# Designing a nanobody against a Paenibacillus DUF1858 domain-containing protein

Target, the DUF1858 domain-containing protein: MNKTLDLTKTVFDLCATDPEIIRIMQSLGFEQIANPVLLNTAGRIMTIPRGAKARGIDMDVIMDTFEREGYHVIGKEGNRNE

Starting nanobody, numbered sequentially along the chain: QVQLQESGGGLVQPGGSLRLSCAASGSDISKWPVGWYRQAPGKQREQVATIFDDGDTLYADSVKGRFTISRDNAKNTVYLQMNSLKPEDTAVYYCNALRFYRTGSVTMSWGQGTQVTVSS

Co-folded model of the target and the binder:
């Protein structure tokens, strides 16, 4: 069963459910994500796409990294299957 | 180095309205996510409303339809219009600004807080 990364969820919700996401996001340059103060405040309003935009990181790079780690990525631009 | 100053808190009856202001100095916050958090005695600080650089907003479920966040970039100020206030809205309200640096660092700046009390 593949793990799922839902891009519509907040960073807090993703990391609370699956702490491995913290490690992967750190490898992508999001080192502050492990700070519990920031995770409990900024993380409750941020999503991965918003963080990528703020950092200027291509979402394709992020999605490829998570897929390589075994995640099925959903929620990118709404319903991709159309 | 940004300083945030909240104002507009006070004592109000249930059903009343207040407008909070968060004035920023030292840096232009027009491209920063800016928001309001609140903390009641014995509770953890919680997100209330946030306005993003593109104008998108995010509200806590408990305040949707009653609170409106807005931004006046000419005044470097963010507002929270609070309508239909309830006793459970009683808290210290803090303004918060997030700054993202090219290096990947993220910083948070907090105001000193303004007390909102909703009581008969």
């Amino acid at each position: 069963m593949n793990k799922t990364l839902d891009l519509t969820k907040t960073v807090f919700d993703l990391c609370a459910t699956d702490p491995e996401i913290i490690r992967i996001m750190q490898s992508l340059g999001f080192e502050q994500i492990a700070n519990p103060v920031l995770l409990n405040t900024a993380g409750r309003i941020m999503t991965i796409p918003r963080g990528a935009k703020a950092r200027g990181i291509d979402m394709d790079v992020i999605m490829d990294t998570f897929e390589r780690e075994g995640y099925h990525v959903i929620g990118k631009e709404g319903n991709r299957n159309e | 180095q940004v300083q945030l100053q909240e104002s507009g808190g006070g004592l109000v009856q249930p059903g009343g309205s207040l407008r909070l202001s968060c004035a920023a100095s030292g840096s232009d916050i027009s491209k920063w996510p800016v928001g309001w958090y609140r903390q009641a005695p014995g509770k953890q600080r919680e997100q209330v409303a946030t306005i993003f650089d593109d104008g998108d907003t995010l509200y806590a479920d408990s305040v949707k339809g009653r609170f409106t966040i807005s931004r006046d970039n000419a005044k470097n100020t963010v507002y929270l219009q609070m309508n239909s206030l309830k006793p459970e809205d009683t808290a210290v309200y803090y303004c918060n600004a997030l700054r993202f640096y090219r290096t990947g660092s993220v910083t948070m700046s907090w105001g000193q807080g303004t007390q909102v009390t909703v009581s008969s």

All structures and binding effects here are computed, not measured.

## Candidate 1: F100I

The F100I variant's engagement with the target likely intensifies. In CDR3, phenylalanine rests on target M46 and A54; isoleucine keeps both and adds R55. Binder V106 also gains target Q32, and binder M108 gains target A42. A smaller hydrophobic side chain may let the loop settle closer. This design becomes the template.

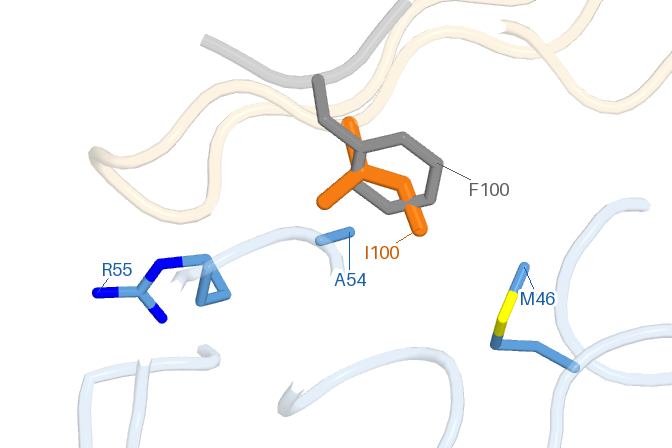
F100I with target M46, A54 and R55; in close-ups the old side chain is gray, the new one orange and the target blue. Only one of the repeated predictions is pictured each time, with dashes for its possible hydrogen bonds; the description keeps to bonds found in a majority of the models.

## Candidate 2: P33A + T50L + L58R

With P33A + T50L + L58R, predicted binding goes up. In CDR2, L50 replaces threonine against target I45, plausibly a better hydrophobic match, while R58 gives up leucine's contact there. In CDR1, P33 grazes target I45 and M46, and alanine only M46. Binder Q47 leaves target I45, and binder D53 loses a salt bridge to target K53. No single swap can take the credit, and all three enter the template.

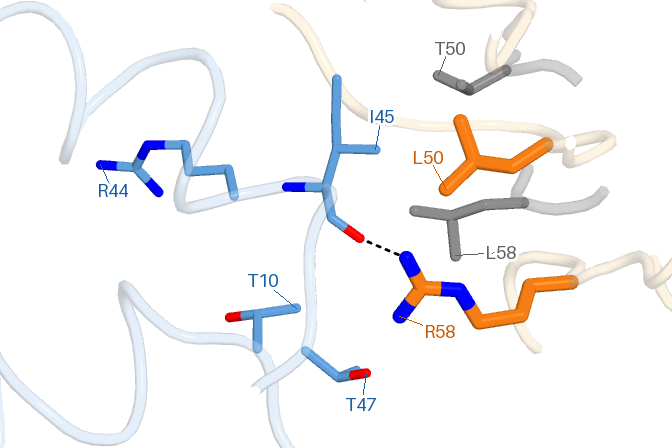
L58R and T50L with target T10, R44, I45 and T47.

## Candidate 3: F52W

Our model suggests that F52W hinders recognition of the target. In CDR2, phenylalanine lies against target I45 and R50. Tryptophan keeps R50 but trades I45 for M46, while binder Y37 picks up I45. The larger ring probably fits this spot less well. The template keeps F52.

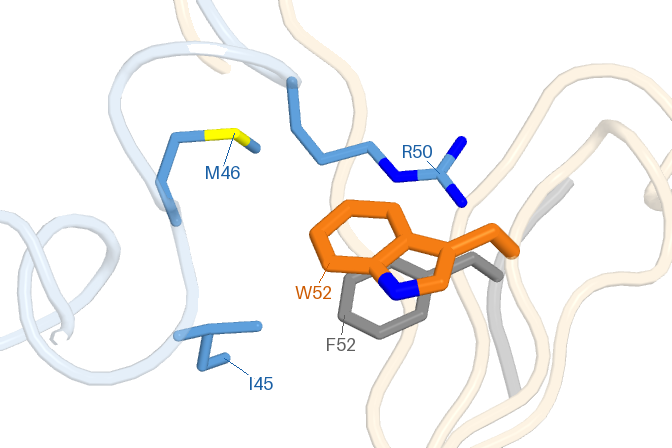
F52W with target I45, M46 and R50.

## Candidate 4: R58I

Trying R58I, we see binding drop sharply, per the model. Neither residue makes a lasting target contact at this CDR2 position, so the contacts leave the loss unexplained. Arginine stays.

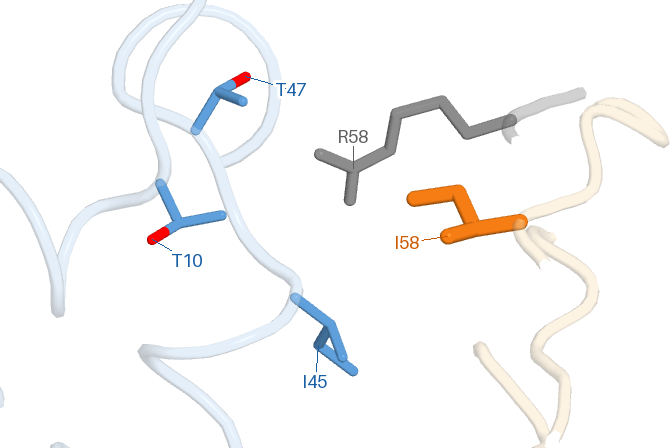
R58I with target T10, I45 and T47.

## Candidate 5: T103S

The predicted effect of T103S on binding is essentially neutral. Threonine and serine both just brush target R55 from CDR3, so the methyl group that distinguishes them seems dispensable. The template is unchanged.

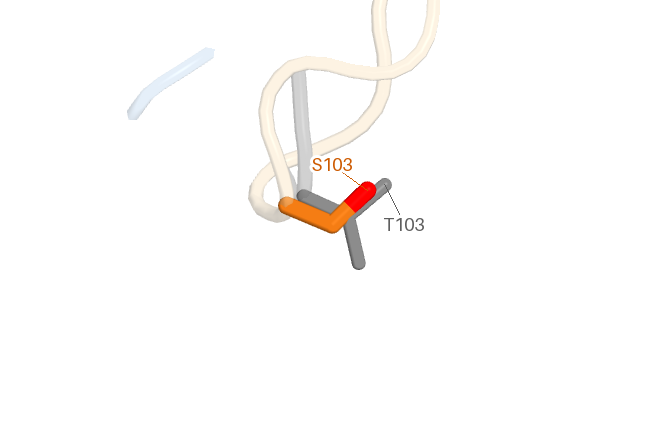
T103S, with no target residue near enough to draw.

## Candidate 6: L98Y

The L98Y variant's engagement with the target likely fades severely. In CDR3, leucine nestles against target A42, I45 and M46, whereas tyrosine yields no reliable bound structure. A rigid ring with a polar tip probably cannot fit this hydrophobic patch. Leucine stays.

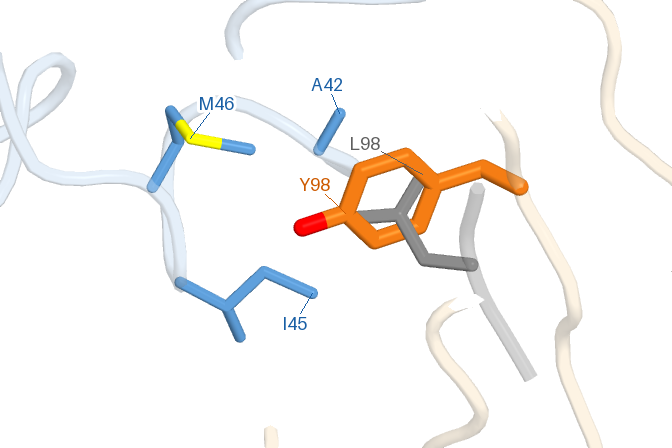
L98Y with target A42, I45 and M46.

## Candidate 7: L50I + R102M + S105D

With L50I + R102M + S105D, predicted binding stays about where it is. Isoleucine covers target I45 as leucine does. In CDR3, M102 keeps arginine's backbone hydrogen bond to target R55 and adds packing there, while position 105 still only skims target Q32. The swaps may each be mild or may offset one another. None is adopted.

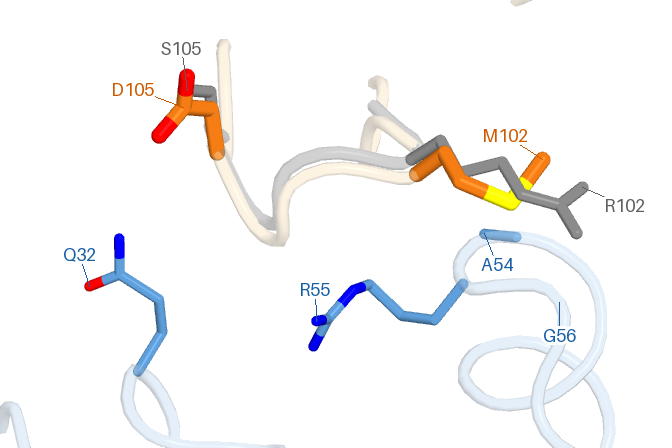
R102M and S105D with target Q32, A54, R55 and G56.

## Candidate 8: D54P

Our model suggests that D54P hinders recognition. Binder D54, in CDR2, forms a salt bridge with target R50; proline has no stable contact, and the nanobody shifts. Binder F52 and D56 also lose target R50, and binder L98 loses target M46. Framework Y37 and R45 instead form hydrogen bonds with target N40, and Y37 meets target T41. Both the lost charge and proline's backbone constraint could be responsible. Aspartate stays.

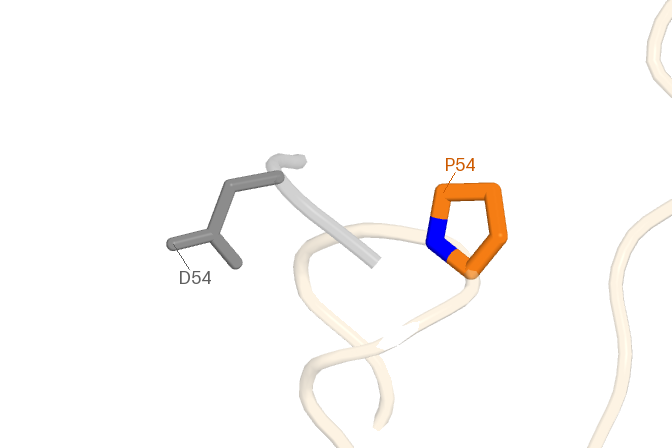
D54P, with the old binder overlaid on the new pose and no target residue near enough to draw.

## Candidate 9: L50I + F52G + S105L

Trying L50I + F52G + S105L, we see binding drop steeply, per the model, and no dependable pose emerges. Glycine removes the ring that covers target I45 and R50, making it the leading suspect. L50I is tolerated in candidate 7 and S105 hardly reaches target Q32, but this trio cannot isolate the cause. The template stands.

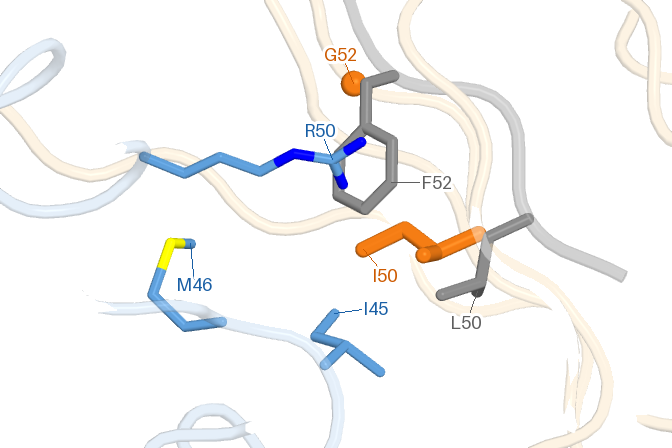
F52G and L50I with target I45, M46 and R50.

## Candidate 10: L98I

The predicted effect of L98I on binding is negative. Isoleucine keeps target A42 and I45 but misses M46. Binder F52 also loses target I45, and binder M108 loses target A42. Taken with L98Y, this suggests that shape matters as well as hydrophobicity: even moving a branch closer to the backbone disturbs the packing. Leucine is retained.

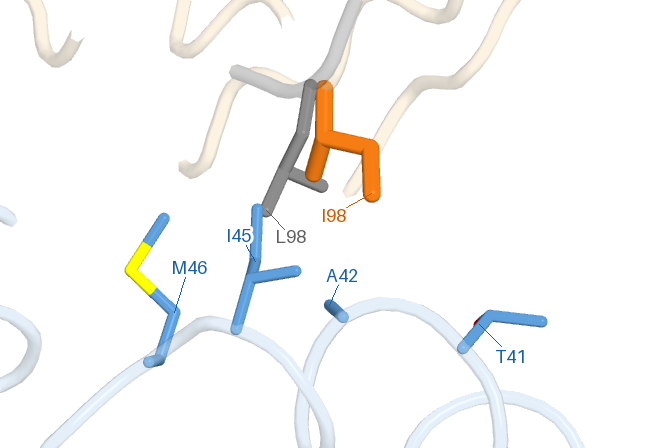
L98I with target T41, A42, I45 and M46.

## Candidate 11: Y101S + T103I + G104K

The Y101S + T103I + G104K variant's engagement likely fades drastically, and the model cannot place it with confidence. The original CDR3 residues only graze the target: all three at R55, Y101 also at A54, and G104 also at Q32. An altered loop shape, or repulsion between lysine and target R55, might explain the loss. None of the swaps is kept.

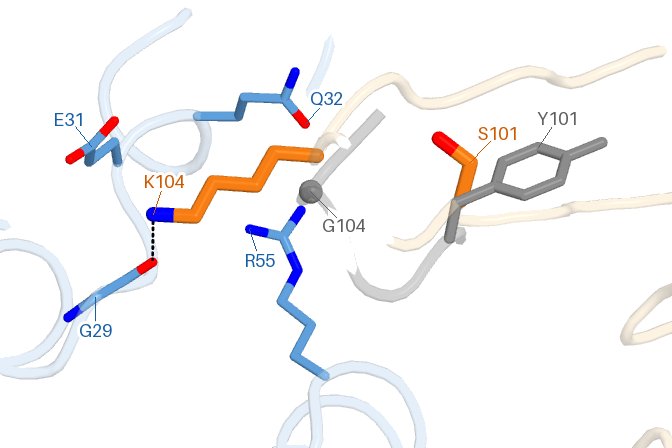
G104K and Y101S with target G29, E31, Q32 and R55.

## Candidate 12: F52N

With F52N, predicted binding goes down. Asparagine loses target R50 and scarcely reaches I45. The nanobody shifts, making the same framework contacts as in candidate 8. Binder D54 and D56 lose their salt bridges to target R50, and binder L98 loses target M46. Phenylalanine, which stays, appears to hold CDR2 in place as neither a small polar residue nor a larger ring does.

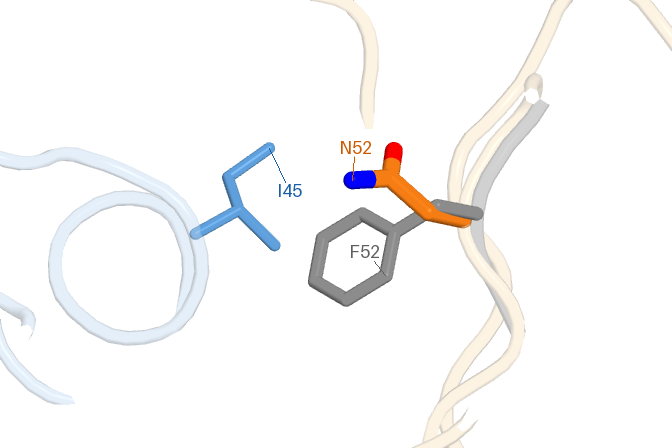
F52N with target I45, the old binder overlaid on the new pose.

## Candidate 13: I100Y

Our model suggests that I100Y greatly hinders recognition. Isoleucine sits against target M46 and A54, while tyrosine gives no trustworthy pose. The starting design accommodates phenylalanine here, so the extra hydroxyl may add crowding or be buried without a partner. The template keeps isoleucine.

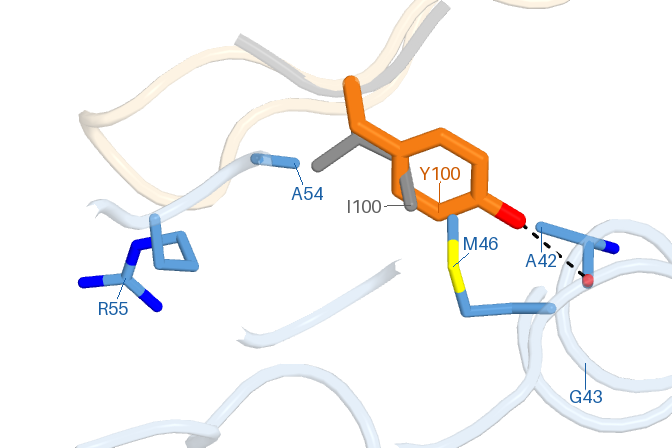
I100Y with target A42, G43, M46, A54 and R55.

## Candidate 14: V106M

Trying V106M, we see binding drop heavily, per the model. Both CDR3 residues lean on target L38, so the contacts do not account for the difference. Methionine may be too long or too flexible here. Valine stays.

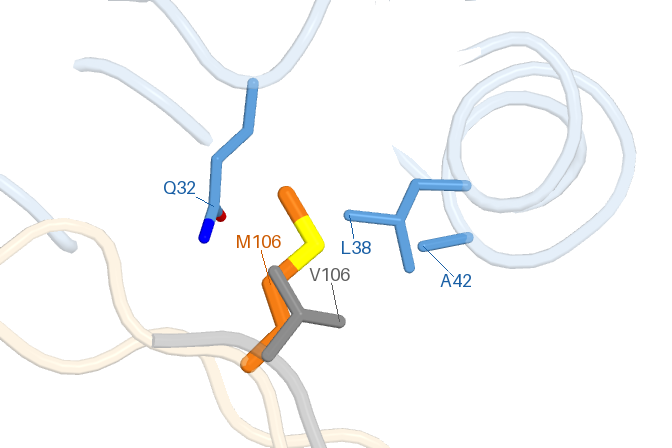
V106M with target Q32, L38 and A42.

## Candidate 15: D56A

The predicted effect of D56A on binding is positive. This CDR2 position gives up a salt bridge to target R50, and alanine rests against target R80 instead. Binder D54 still pairs with R50, so the second acid may be redundant, while a small side chain may make room for the target's C-terminal tail. D56A joins the template.

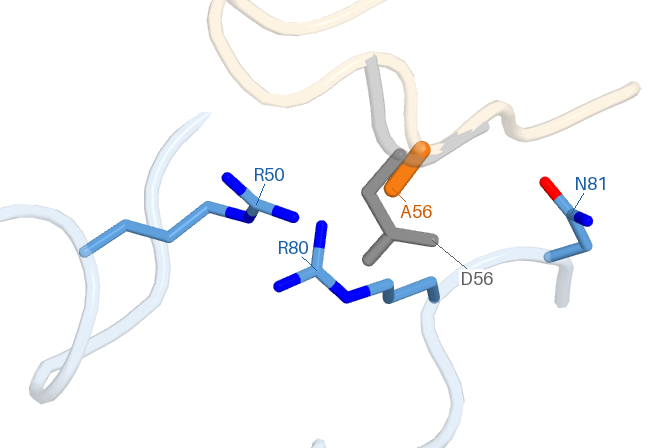
D56A with target R50, R80 and N81.

## Candidate 16: T103S

The T103S variant's engagement likely remains about steady on the updated template too. Either side chain makes only a glancing contact with target R55, consistent with a peripheral position. Threonine stays.

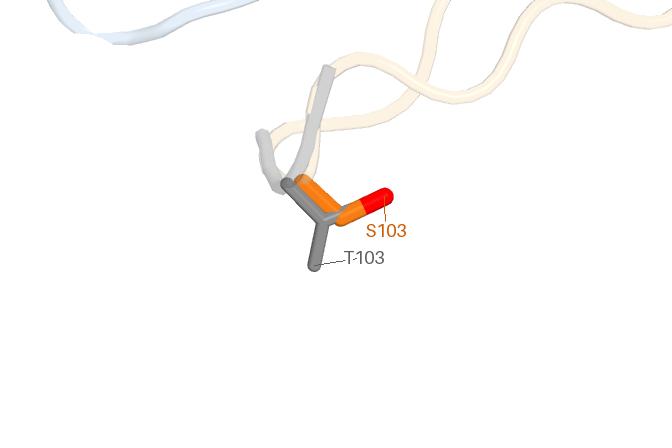
T103S, with no target residue close enough to appear.

## Candidate 17: T57L + R102Q + G104A

With T57L + R102Q + G104A, predicted binding goes down. In CDR2, leucine preserves the backbone pairing with target E82 but loses threonine's hydrogen bond to target N81. Binder Q102 keeps the backbone hydrogen bond to target R55, both Q102 and A104 pack against R55, and A104 gains a backbone hydrogen bond to target Q32. The lost N81 bond or strain from replacing glycine may outweigh these additions. The template is unchanged.

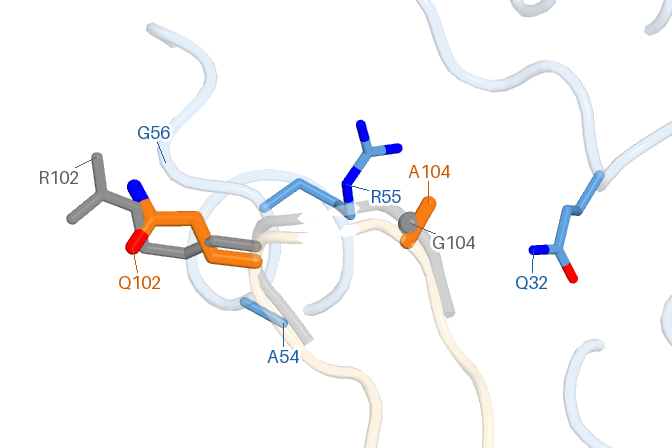
R102Q and G104A with target Q32, A54, R55 and G56.

## Candidate 18: F52T + Y101R + R102Y

Our model suggests that F52T + Y101R + R102Y strongly hinders recognition. None of the new residues holds a target contact, and the nanobody shifts, bringing its framework against target N40 and R44. Binder D54 loses target R50, binder L98 loses target M46, and binder R58 loses a hydrogen bond it makes in this template to the target's I45 backbone. The resemblance to F52N points to the missing ring, though the CDR3 swaps may contribute. The template stands.

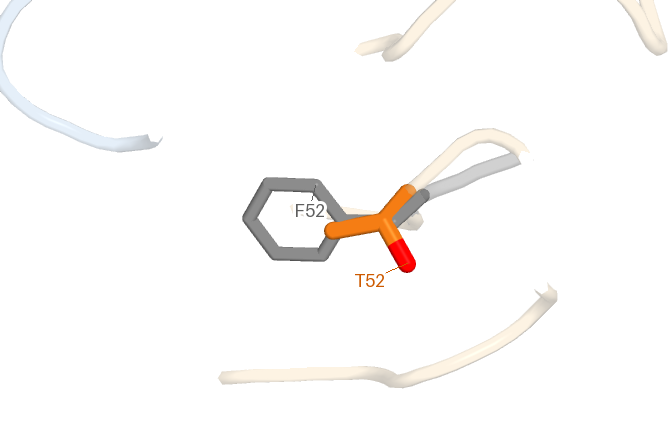
F52T, with the old binder overlaid on the new pose and no target residue near enough to draw.

## The resulting design

The best design is candidate 15, carrying P33A + T50L + D56A + L58R + F100I. It is predicted to bind far better than the start, with a confidently modelled interface.

Final sequence: QVQLQESGGGLVQPGGSLRLSCAASGSDISKWAVGWYRQAPGKQREQVALIFDDGATRYADSVKGRFTISRDNAKNTVYLQMNSLKPEDTAVYYCNALRIYRTGSVTMSWGQGTQVTVSS

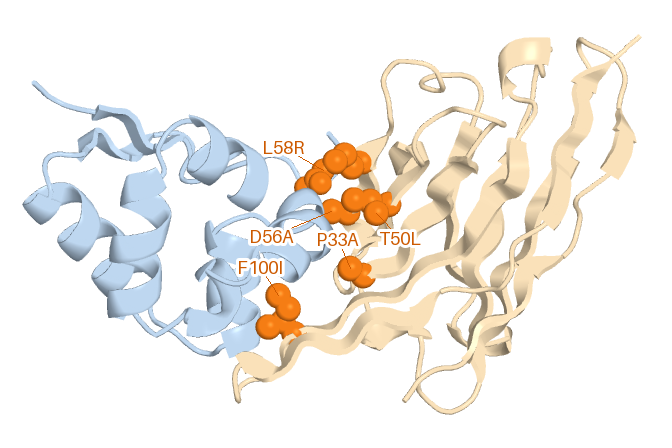
The final complex, with the target pale blue, the binder pale orange and side chains that differ from the start as orange spheres.

## What this target wants

The predictions favor closely fitted hydrophobic side chains over the target's surface from L38 to R55. On the binder, that means phenylalanine at 52 against target I45 and R50, leucine at 98 against A42, I45 and M46, and isoleucine at 100 against M46, A54 and R55. Valine at 106 covers target L38, and methionine at 108, never varied, covers T41 and A42.

Around this core, they favor binder D54 paired with target R50, a small A56 against target R80, T57 hydrogen bonded to target N81 and E82, and R58, which reaches the target's I45 backbone. Binder position 102 meets target R55 through a backbone hydrogen bond that survives some substitutions, and position 103 accepts threonine or serine.

The predictions disfavor replacing binder F52, L98 or D54 with any residue tried, as well as isoleucine at 58, tyrosine at 100 and methionine at 106. Rewriting several residues between 101 and 104 also warrants caution, however light their contacts look.